# Fitting an antibody to the sheet face of a DUF3862 protein

How does an antibody grip a surface where oily and polar side chains lie side by side? That is the problem posed by this site on a DUF3862 domain-containing protein from Betaproteobacteria. Its strands and loops display leucines and valines, which are favourable to bury, among polar and acidic groups, which need new partners if they lose their water.

Target sequence: MSFRSAVLACSALWLAACGSPLSMENYNKLKVGQSFDEVKQVIGEPARCDETLGVRSCQWGDEQRGISVNFVGGQVLLLSAKNLK

Starting antibody Fv: VH: QVQLQQSGPRLVRPSQTLSLTCAISGDSLSNGVEIVSWIRQSPSRGLEWLGRTIYSKKVFNDYAVSVKSRITVNPDTSRNQFTLQLNSVTPEDTALYYCARERVIDEKLSPGNLAYWGQGTLVTVSS VL: QSALTQPASVSGSPGQSITISCTGTSSSDIEDDAVNWYQQHPDKAPKVLLYEVSKRPSGVSSRFSGSKSGNTASLTISGLQAEDQADYHCSSAVGPEQLVFGGGTKLTVL

Predicted complex (target, then binder):
Amino acid sequence: MSFRSAVLACSALWLAACGSPLSMENYNKLKVGQSFDEVKQVIGEPARCDETLGVRSCQWGDEQRGISVNFVGGQVLLLSAKNLK
Amino acid sequence: QVQLQQSGPRLVRPSQTLSLTCAISGDSLSNGVEIVSWIRQSPSRGLEWLGRTIYSKKVFNDYAVSVKSRITVNPDTSRNQFTLQLNSVTPEDTALYYCARERVIDEKLSPGNLAYWGQGTLVTVSS
Amino acid sequence: QSALTQPASVSGSPGQSITISCTGTSSSDIEDDAVNWYQQHPDKAPKVLLYEVSKRPSGVSSRFSGSKSGNTASLTISGLQAEDQADYHCSSAVGPEQLVFGGGTKLTVL
């Protein structure tokens, strides 16, 4: 009973305690000029990336809640966040 | 309101360098990123993209294959100005030259979306 | 020669719908999200009508719509009006860091 409840709570807290990478605290660590690898060290793997005209556009989360980053020359050009806590 | 104001000579001699300036003003200059393209238009070639400068903490330049051996586009770091230089011009470089700026929507780029254009500068290359 | 092919001219009567095509060549594929359309009246700079295939900037009439199927993008103008008489240009990314324009289409409103 309590052990099973503790396991479920730890699993949920483990995901939250491992840090949803999509937080304002983590977003504020991102800076223009960082490499793709430096961004991944802070917020993990993106959900998707596309490239058009040499601009790599990556999305963490989705367009309703997440972080968007544009890279040029392997470096952050633009950053945005939506609905993070 | 974003405005692009072009300046530069209207007549250039063959073998010389064509130099044009595009000054950008208006509220959409916040966030520190500018992407400015140069485009020319002639009856024989229509609209022809020449290249772009991406200005942020670093500067990145991309040039059309057709002109990349002769072209430079650089920002003036202190004045929100962008300069096109095209070396070794011939009469076939006679065209109406435009600068254009990409739109940034919600801090995201829309690559190739040339939302703001200068007034155009007709440059004639002749002896 | 442009890597994007447009018809040189199209015509229509007021109130009709017309469509202008923009097709990549066999050696130049149009990238999925990179098609833009511009309207150019005489002696004026081009004005963006559509971006990312079908998106309209604020202030552009809903009479302008866009689509893409395979290597062909299309601009459709419904409810044709006299002021729609202009040149229409497509552009696309056709390789890394290369933007190209189509040859342009002159629309005549009869």

All structures and outcomes here are computational predictions, assessed at the binding interface, and none is measured. Antibody residues are marked HC (heavy chain) or LC (light chain), and numbering runs sequentially along each chain. Each variant is made from and compared with the current lead, initially the starting design.

## The heavy-chain loops and the target's leucines and valines

Claim: the HC F60Y variant is predicted to be a better binder than the current lead. Agree or disagree?

Result: Disagree; predicted binding is about equal, and the lead stays. HC Phe60, in CDR-H2, rests against target Val72, and tyrosine does the same, suggesting that the shared ring is what matters. Elsewhere, the backbone of HC Leu109 gains a hydrogen bond to target Asn70, while contacts with target Gln75 and Gly54 are lost.

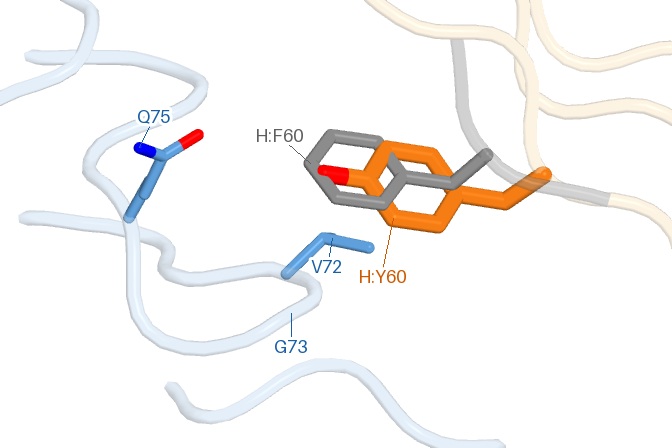
HC F60Y near target Val72, Gly73 and Gln75, with the old side chain gray, the new one orange and target residues blue. Here and below, any dashes link polar atoms that lie close in one sampled model; the text follows the consensus of the predictions, so the two can differ.

What does HC P111W do to predicted affinity for the target?

Result: It lowers predicted affinity. HC Pro111, in CDR-H3, nestles against target Thr52, Leu53 and Val55. With tryptophan, the antibody cannot be placed reliably on the target. A large indole probably does not fit where the compact proline sits, and the loop may also miss proline's rigidity.

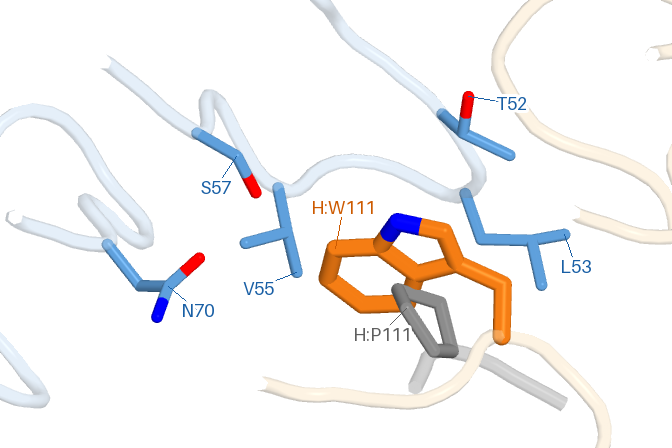
HC P111W with target Thr52, Leu53, Val55, Ser57 and Asn70.

Is HC F60E an upgrade?

Result: No, a predicted downgrade. Glutamate replaces the ring that covers target Val72, and no dependable bound arrangement emerges. Since tyrosine is tolerated here, the likely difficulty is offering a charged carboxylate to a nonpolar surface.

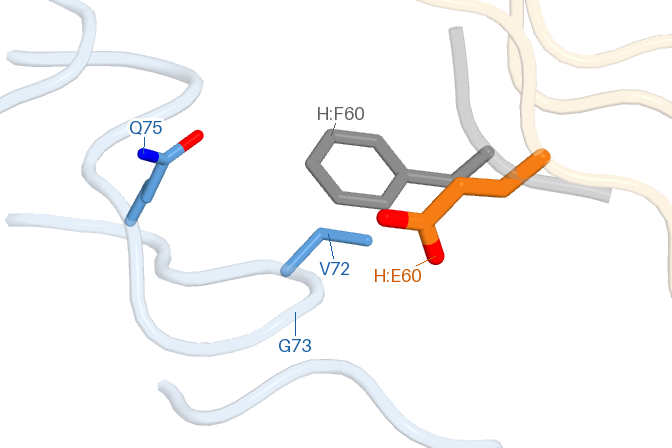
HC F60E beside target Val72, Gly73 and Gln75.

Would the HC R52G variant be predicted to bind less well than the current lead?

Result: Yes, weaker binding is predicted. HC Arg52, in CDR-H2, lies against target Leu53 and hydrogen-bonds to its backbone. Glycine has no side chain for either job, which may be why the variant's position on the target becomes uncertain.

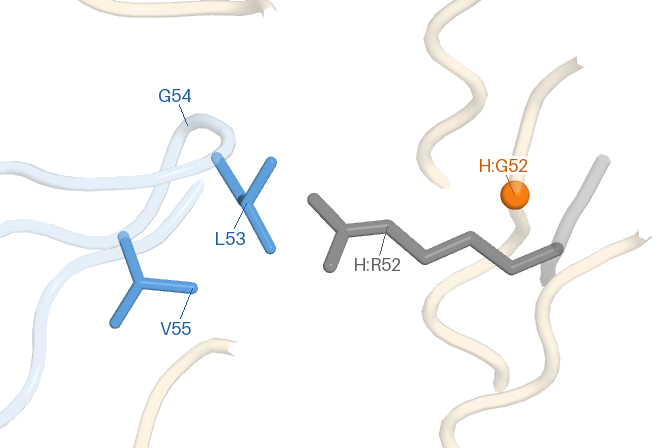
HC R52G with target Leu53, Gly54 and Val55.

Is HC V33M predicted to be affinity-enhancing, affinity-reducing or affinity-neutral?

Result: Affinity-reducing, as modelled. HC Val33, in CDR-H1, meets target Leu77 and Leu78, whereas the methionine variant yields no trustworthy complex. Both side chains are hydrophobic, so the preference seems to concern shape, with short and branched suiting this spot better than long and flexible.

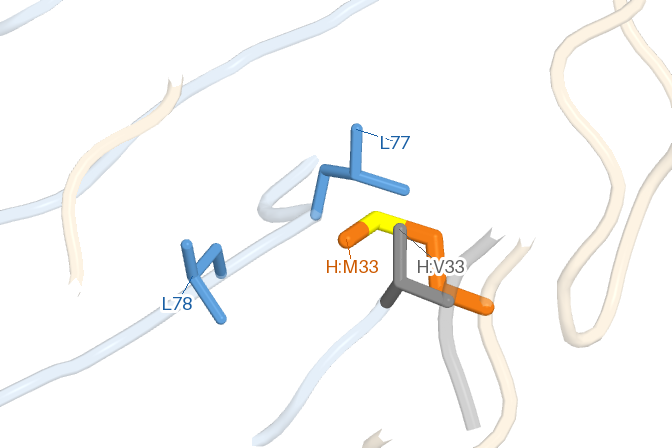
HC V33M beside target Leu77 and Leu78.

With HC I35M, is modelled binding to the target tightened or loosened?

Result: Seemingly neither, in the prediction. HC Ile35, also in CDR-H1, has no consistent contact with the target, and methionine only grazes target Val55, apparently too lightly to matter. The starting design remains the current lead.

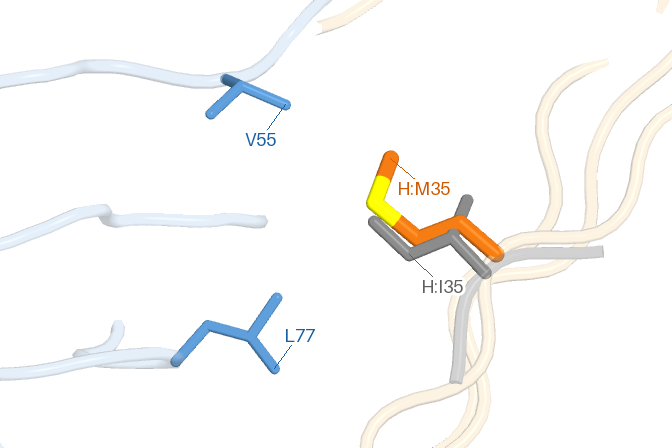
HC I35M with target Val55 and Leu77.

## The light-chain loops and neighbouring CDR-H3

Claim: the LC E97K variant is predicted to be a better binder than the current lead. Agree or disagree?

Result: Agree, it is predicted to bind better, and it becomes the current lead. In CDR-L3, glutamate and lysine both lie against target Gly54. The backbone of HC Leu109 gains a hydrogen bond to target Asn70, but that bond also appears with HC F60Y without a net benefit. Charge may contribute, since lysine could better suit a site that includes target Asp50 and Glu51, though no salt bridge to them is seen.

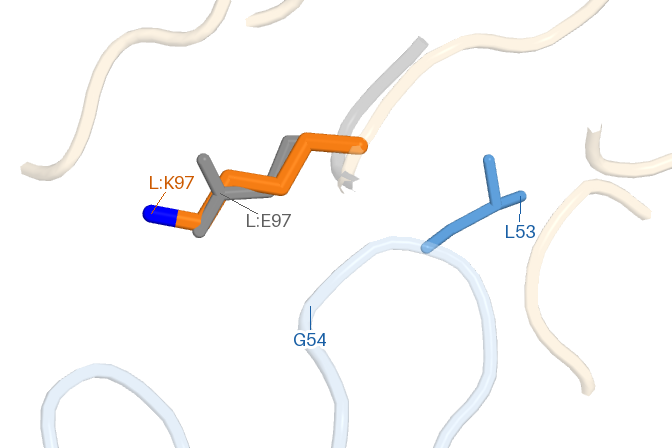
LC E97K beside target Leu53 and Gly54.

What does HC L109T + LC Q98Y do to predicted affinity for the target?

Result: It lowers computed affinity sharply. In the current lead, HC Leu109 of CDR-H3 sits among target Val55, Asn70, Leu77 and Leu78, while LC Gln98 of CDR-L3 merely brushes target Leu53. The double variant has no reliable placement. Exchanging a well-surrounded leucine for a smaller, more polar threonine is a plausible cause, but the effects of the two mutations cannot be separated.

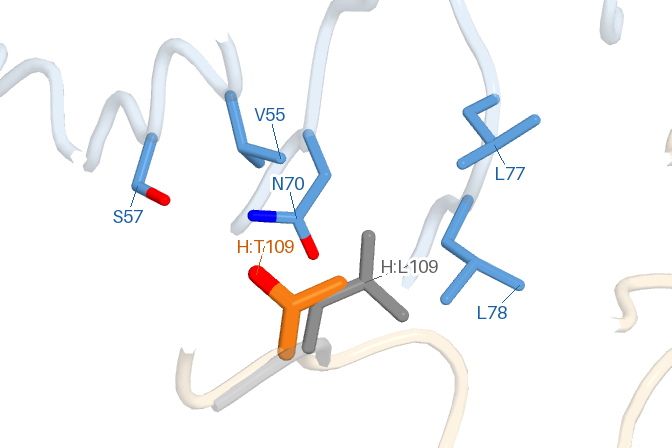
HC L109T, with the variant laid onto the earlier design's pose, among target Val55, Ser57, Asn70, Leu77 and Leu78.

Is LC Q98M an upgrade?

Result: No, it is modelled as a downgrade and is not kept. Methionine, like glutamine, only skims target Leu53. Elsewhere, HC Lys108 gains a hydrogen bond to target Ser68, and HC Asn31 loses its contact with target Leu78. These mixed changes do not clearly explain the decline.

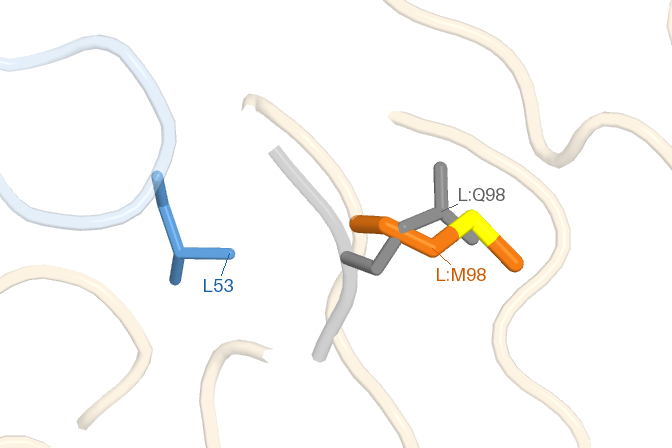
LC Q98M next to target Leu53.

Would the LC A34Y variant be predicted to bind less well than the current lead?

Result: No; better binding is predicted, and the mutation joins LC E97K in the current lead. LC Ala34, in CDR-L1, hardly reaches target Thr52. Tyrosine lies against both target Asp50 and Thr52 and hydrogen-bonds to the aspartate. A ring tipped with a hydroxyl seems well matched to this polar strand, enough to outweigh the lost contact between HC Asn31 and target Leu78.

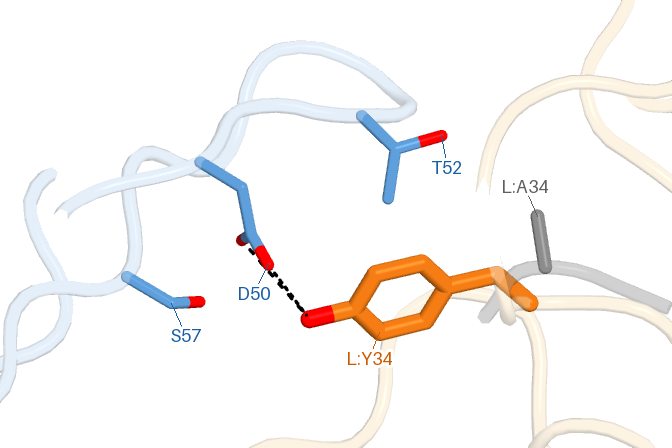
LC A34Y with target Asp50, Thr52 and Ser57.

## Across the sheet: CDR-H2, CDR-L3 and CDR-H3

As modelled, is HC K58M affinity-enhancing, affinity-reducing or affinity-neutral?

Result: Affinity-neutral in the prediction, so the lead is unchanged. HC Lys58, in CDR-H2, has only a glancing contact with target Gln75 in the current lead. Methionine settles against that residue, but HC Lys57 loses its contact with target Val32, and the two changes may cancel.

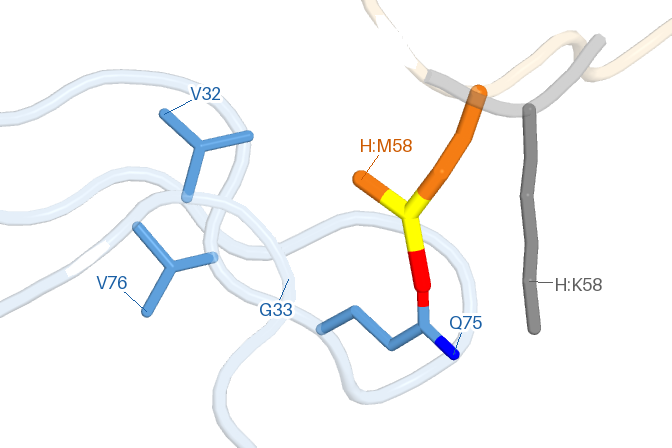
HC K58M near target Val32, Gly33, Gln75 and Val76.

With LC L99G, is modelled binding to the target tightened or loosened?

Result: Greatly loosened, by the look of the model. LC Leu99, in CDR-L3, presses against target Leu53, which glycine can scarcely reach. The contact between HC Lys57 and target Val32 also goes, but HC K58M loses it without a net penalty. The missing leucine-to-leucine packing is the likelier cause, perhaps along with a floppier loop.

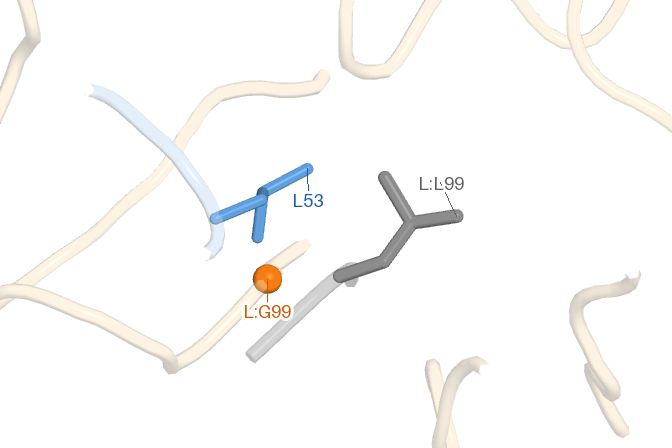
LC L99G beside target Leu53.

Claim: the HC S56D variant is predicted to be a better binder than the current lead. Agree or disagree?

Result: Disagree; it is predicted to bind worse. HC Ser56, in CDR-H2, just grazes target Leu77, and aspartate makes fuller contact. HC Glu107 also comes to rest on target Ser80, while HC Lys57 parts from target Val32. More contact need not help: a carboxylate pushed against leucine probably sheds water without gaining a polar partner.

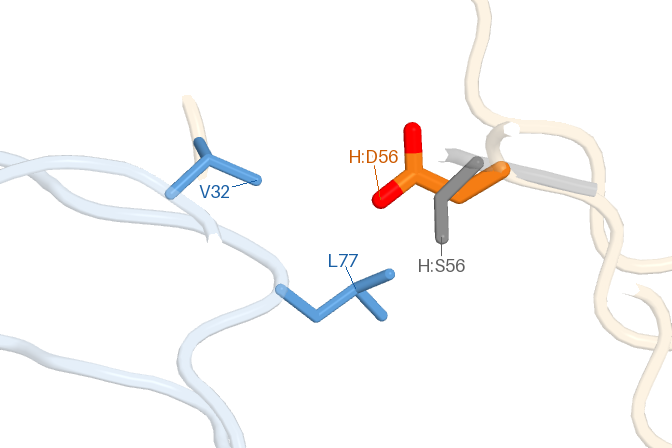
HC S56D with target Val32 and Leu77.

What does HC L109E do to computed affinity for the target?

Result: It lowers predicted affinity by a wide margin. HC Leu109 fits against target Val55, Asn70 and Leu78, with its backbone hydrogen-bonded to the asparagine. With glutamate, no convincing complex is found. This largely nonpolar patch appears to reject a charge, and a need for hydrophobic bulk would also fit the earlier variant containing threonine.

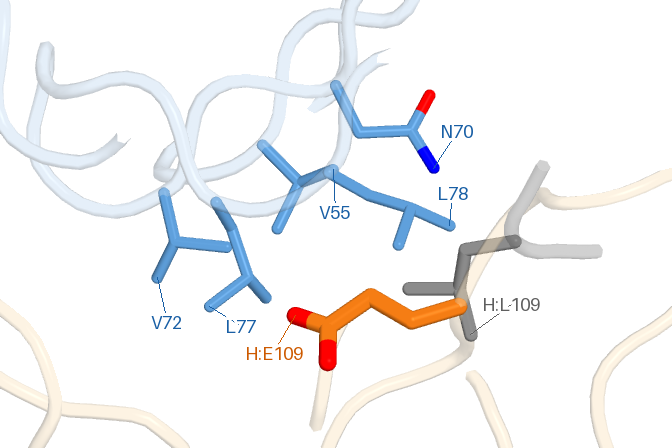
HC L109E among target Val55, Asn70, Val72, Leu77 and Leu78.

Is HC K58M + HC E107G an upgrade?

Result: Yes, a predicted upgrade, and both mutations enter the current lead. HC Glu107, in CDR-H3, only brushes target Leu79 and Ser80, whereas glycine makes a backbone hydrogen bond to that serine. HC Met58, like the lysine before it, hardly meets target Gln75 here. HC Asn31 regains target Leu78, and HC Lys57 loses target Val32. Because HC K58M alone is neutral on the same lead, glycine probably supplies the gain, perhaps by letting the backbone approach the strand, although the pair may act together.

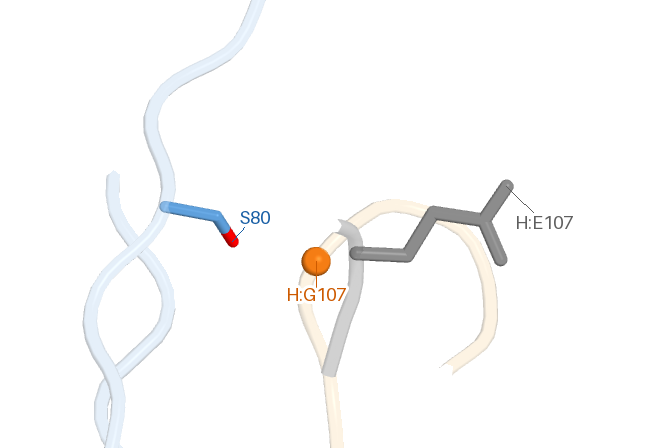
HC E107G next to target Ser80.

## The whole interface

The best design overall carries HC K58M + HC E107G + LC A34Y + LC E97K. It is predicted to bind far better than the start, and its interface is modelled with confidence.

Final sequence: VH: QVQLQQSGPRLVRPSQTLSLTCAISGDSLSNGVEIVSWIRQSPSRGLEWLGRTIYSKMVFNDYAVSVKSRITVNPDTSRNQFTLQLNSVTPEDTALYYCARERVIDGKLSPGNLAYWGQGTLVTVSS VL: QSALTQPASVSGSPGQSITISCTGTSSSDIEDDYVNWYQQHPDKAPKVLLYEVSKRPSGVSSRFSGSKSGNTASLTISGLQAEDQADYHCSSAVGPKQLVFGGGTKLTVL

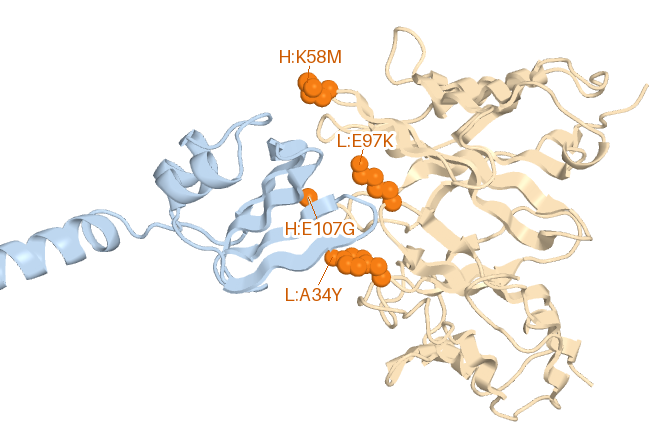
The whole final complex, with the target pale blue, the antibody pale orange and side chains that differ from the start as orange spheres.

What does this target want from a binder?

The predictions favour a closely fitted hydrophobic centre. That means leucine at HC 109 against target Val55 and Leu78, and compact proline at HC 111. Target Leu53 is best surrounded, with LC Leu99 against it and HC Arg52 bonding to its backbone. A short, branched side chain suits HC 33, and an aromatic ring at HC 60 covers target Val72.

Around that centre, the predictions favour tyrosine at LC 34 to reach target Asp50, lysine over glutamate at LC 97, and probably glycine at HC 107 for a backbone bond to target Ser80. HC 35 and HC 58 tolerate methionine without benefiting from it alone, while LC 98 does better with glutamine than with methionine.

The changes to avoid, on this computed evidence, are acids facing nonpolar patches at HC 56, 60 and 109, larger side chains at HC 33 and 111, and glycine at HC 52 or LC 99, where side chains hold target Leu53.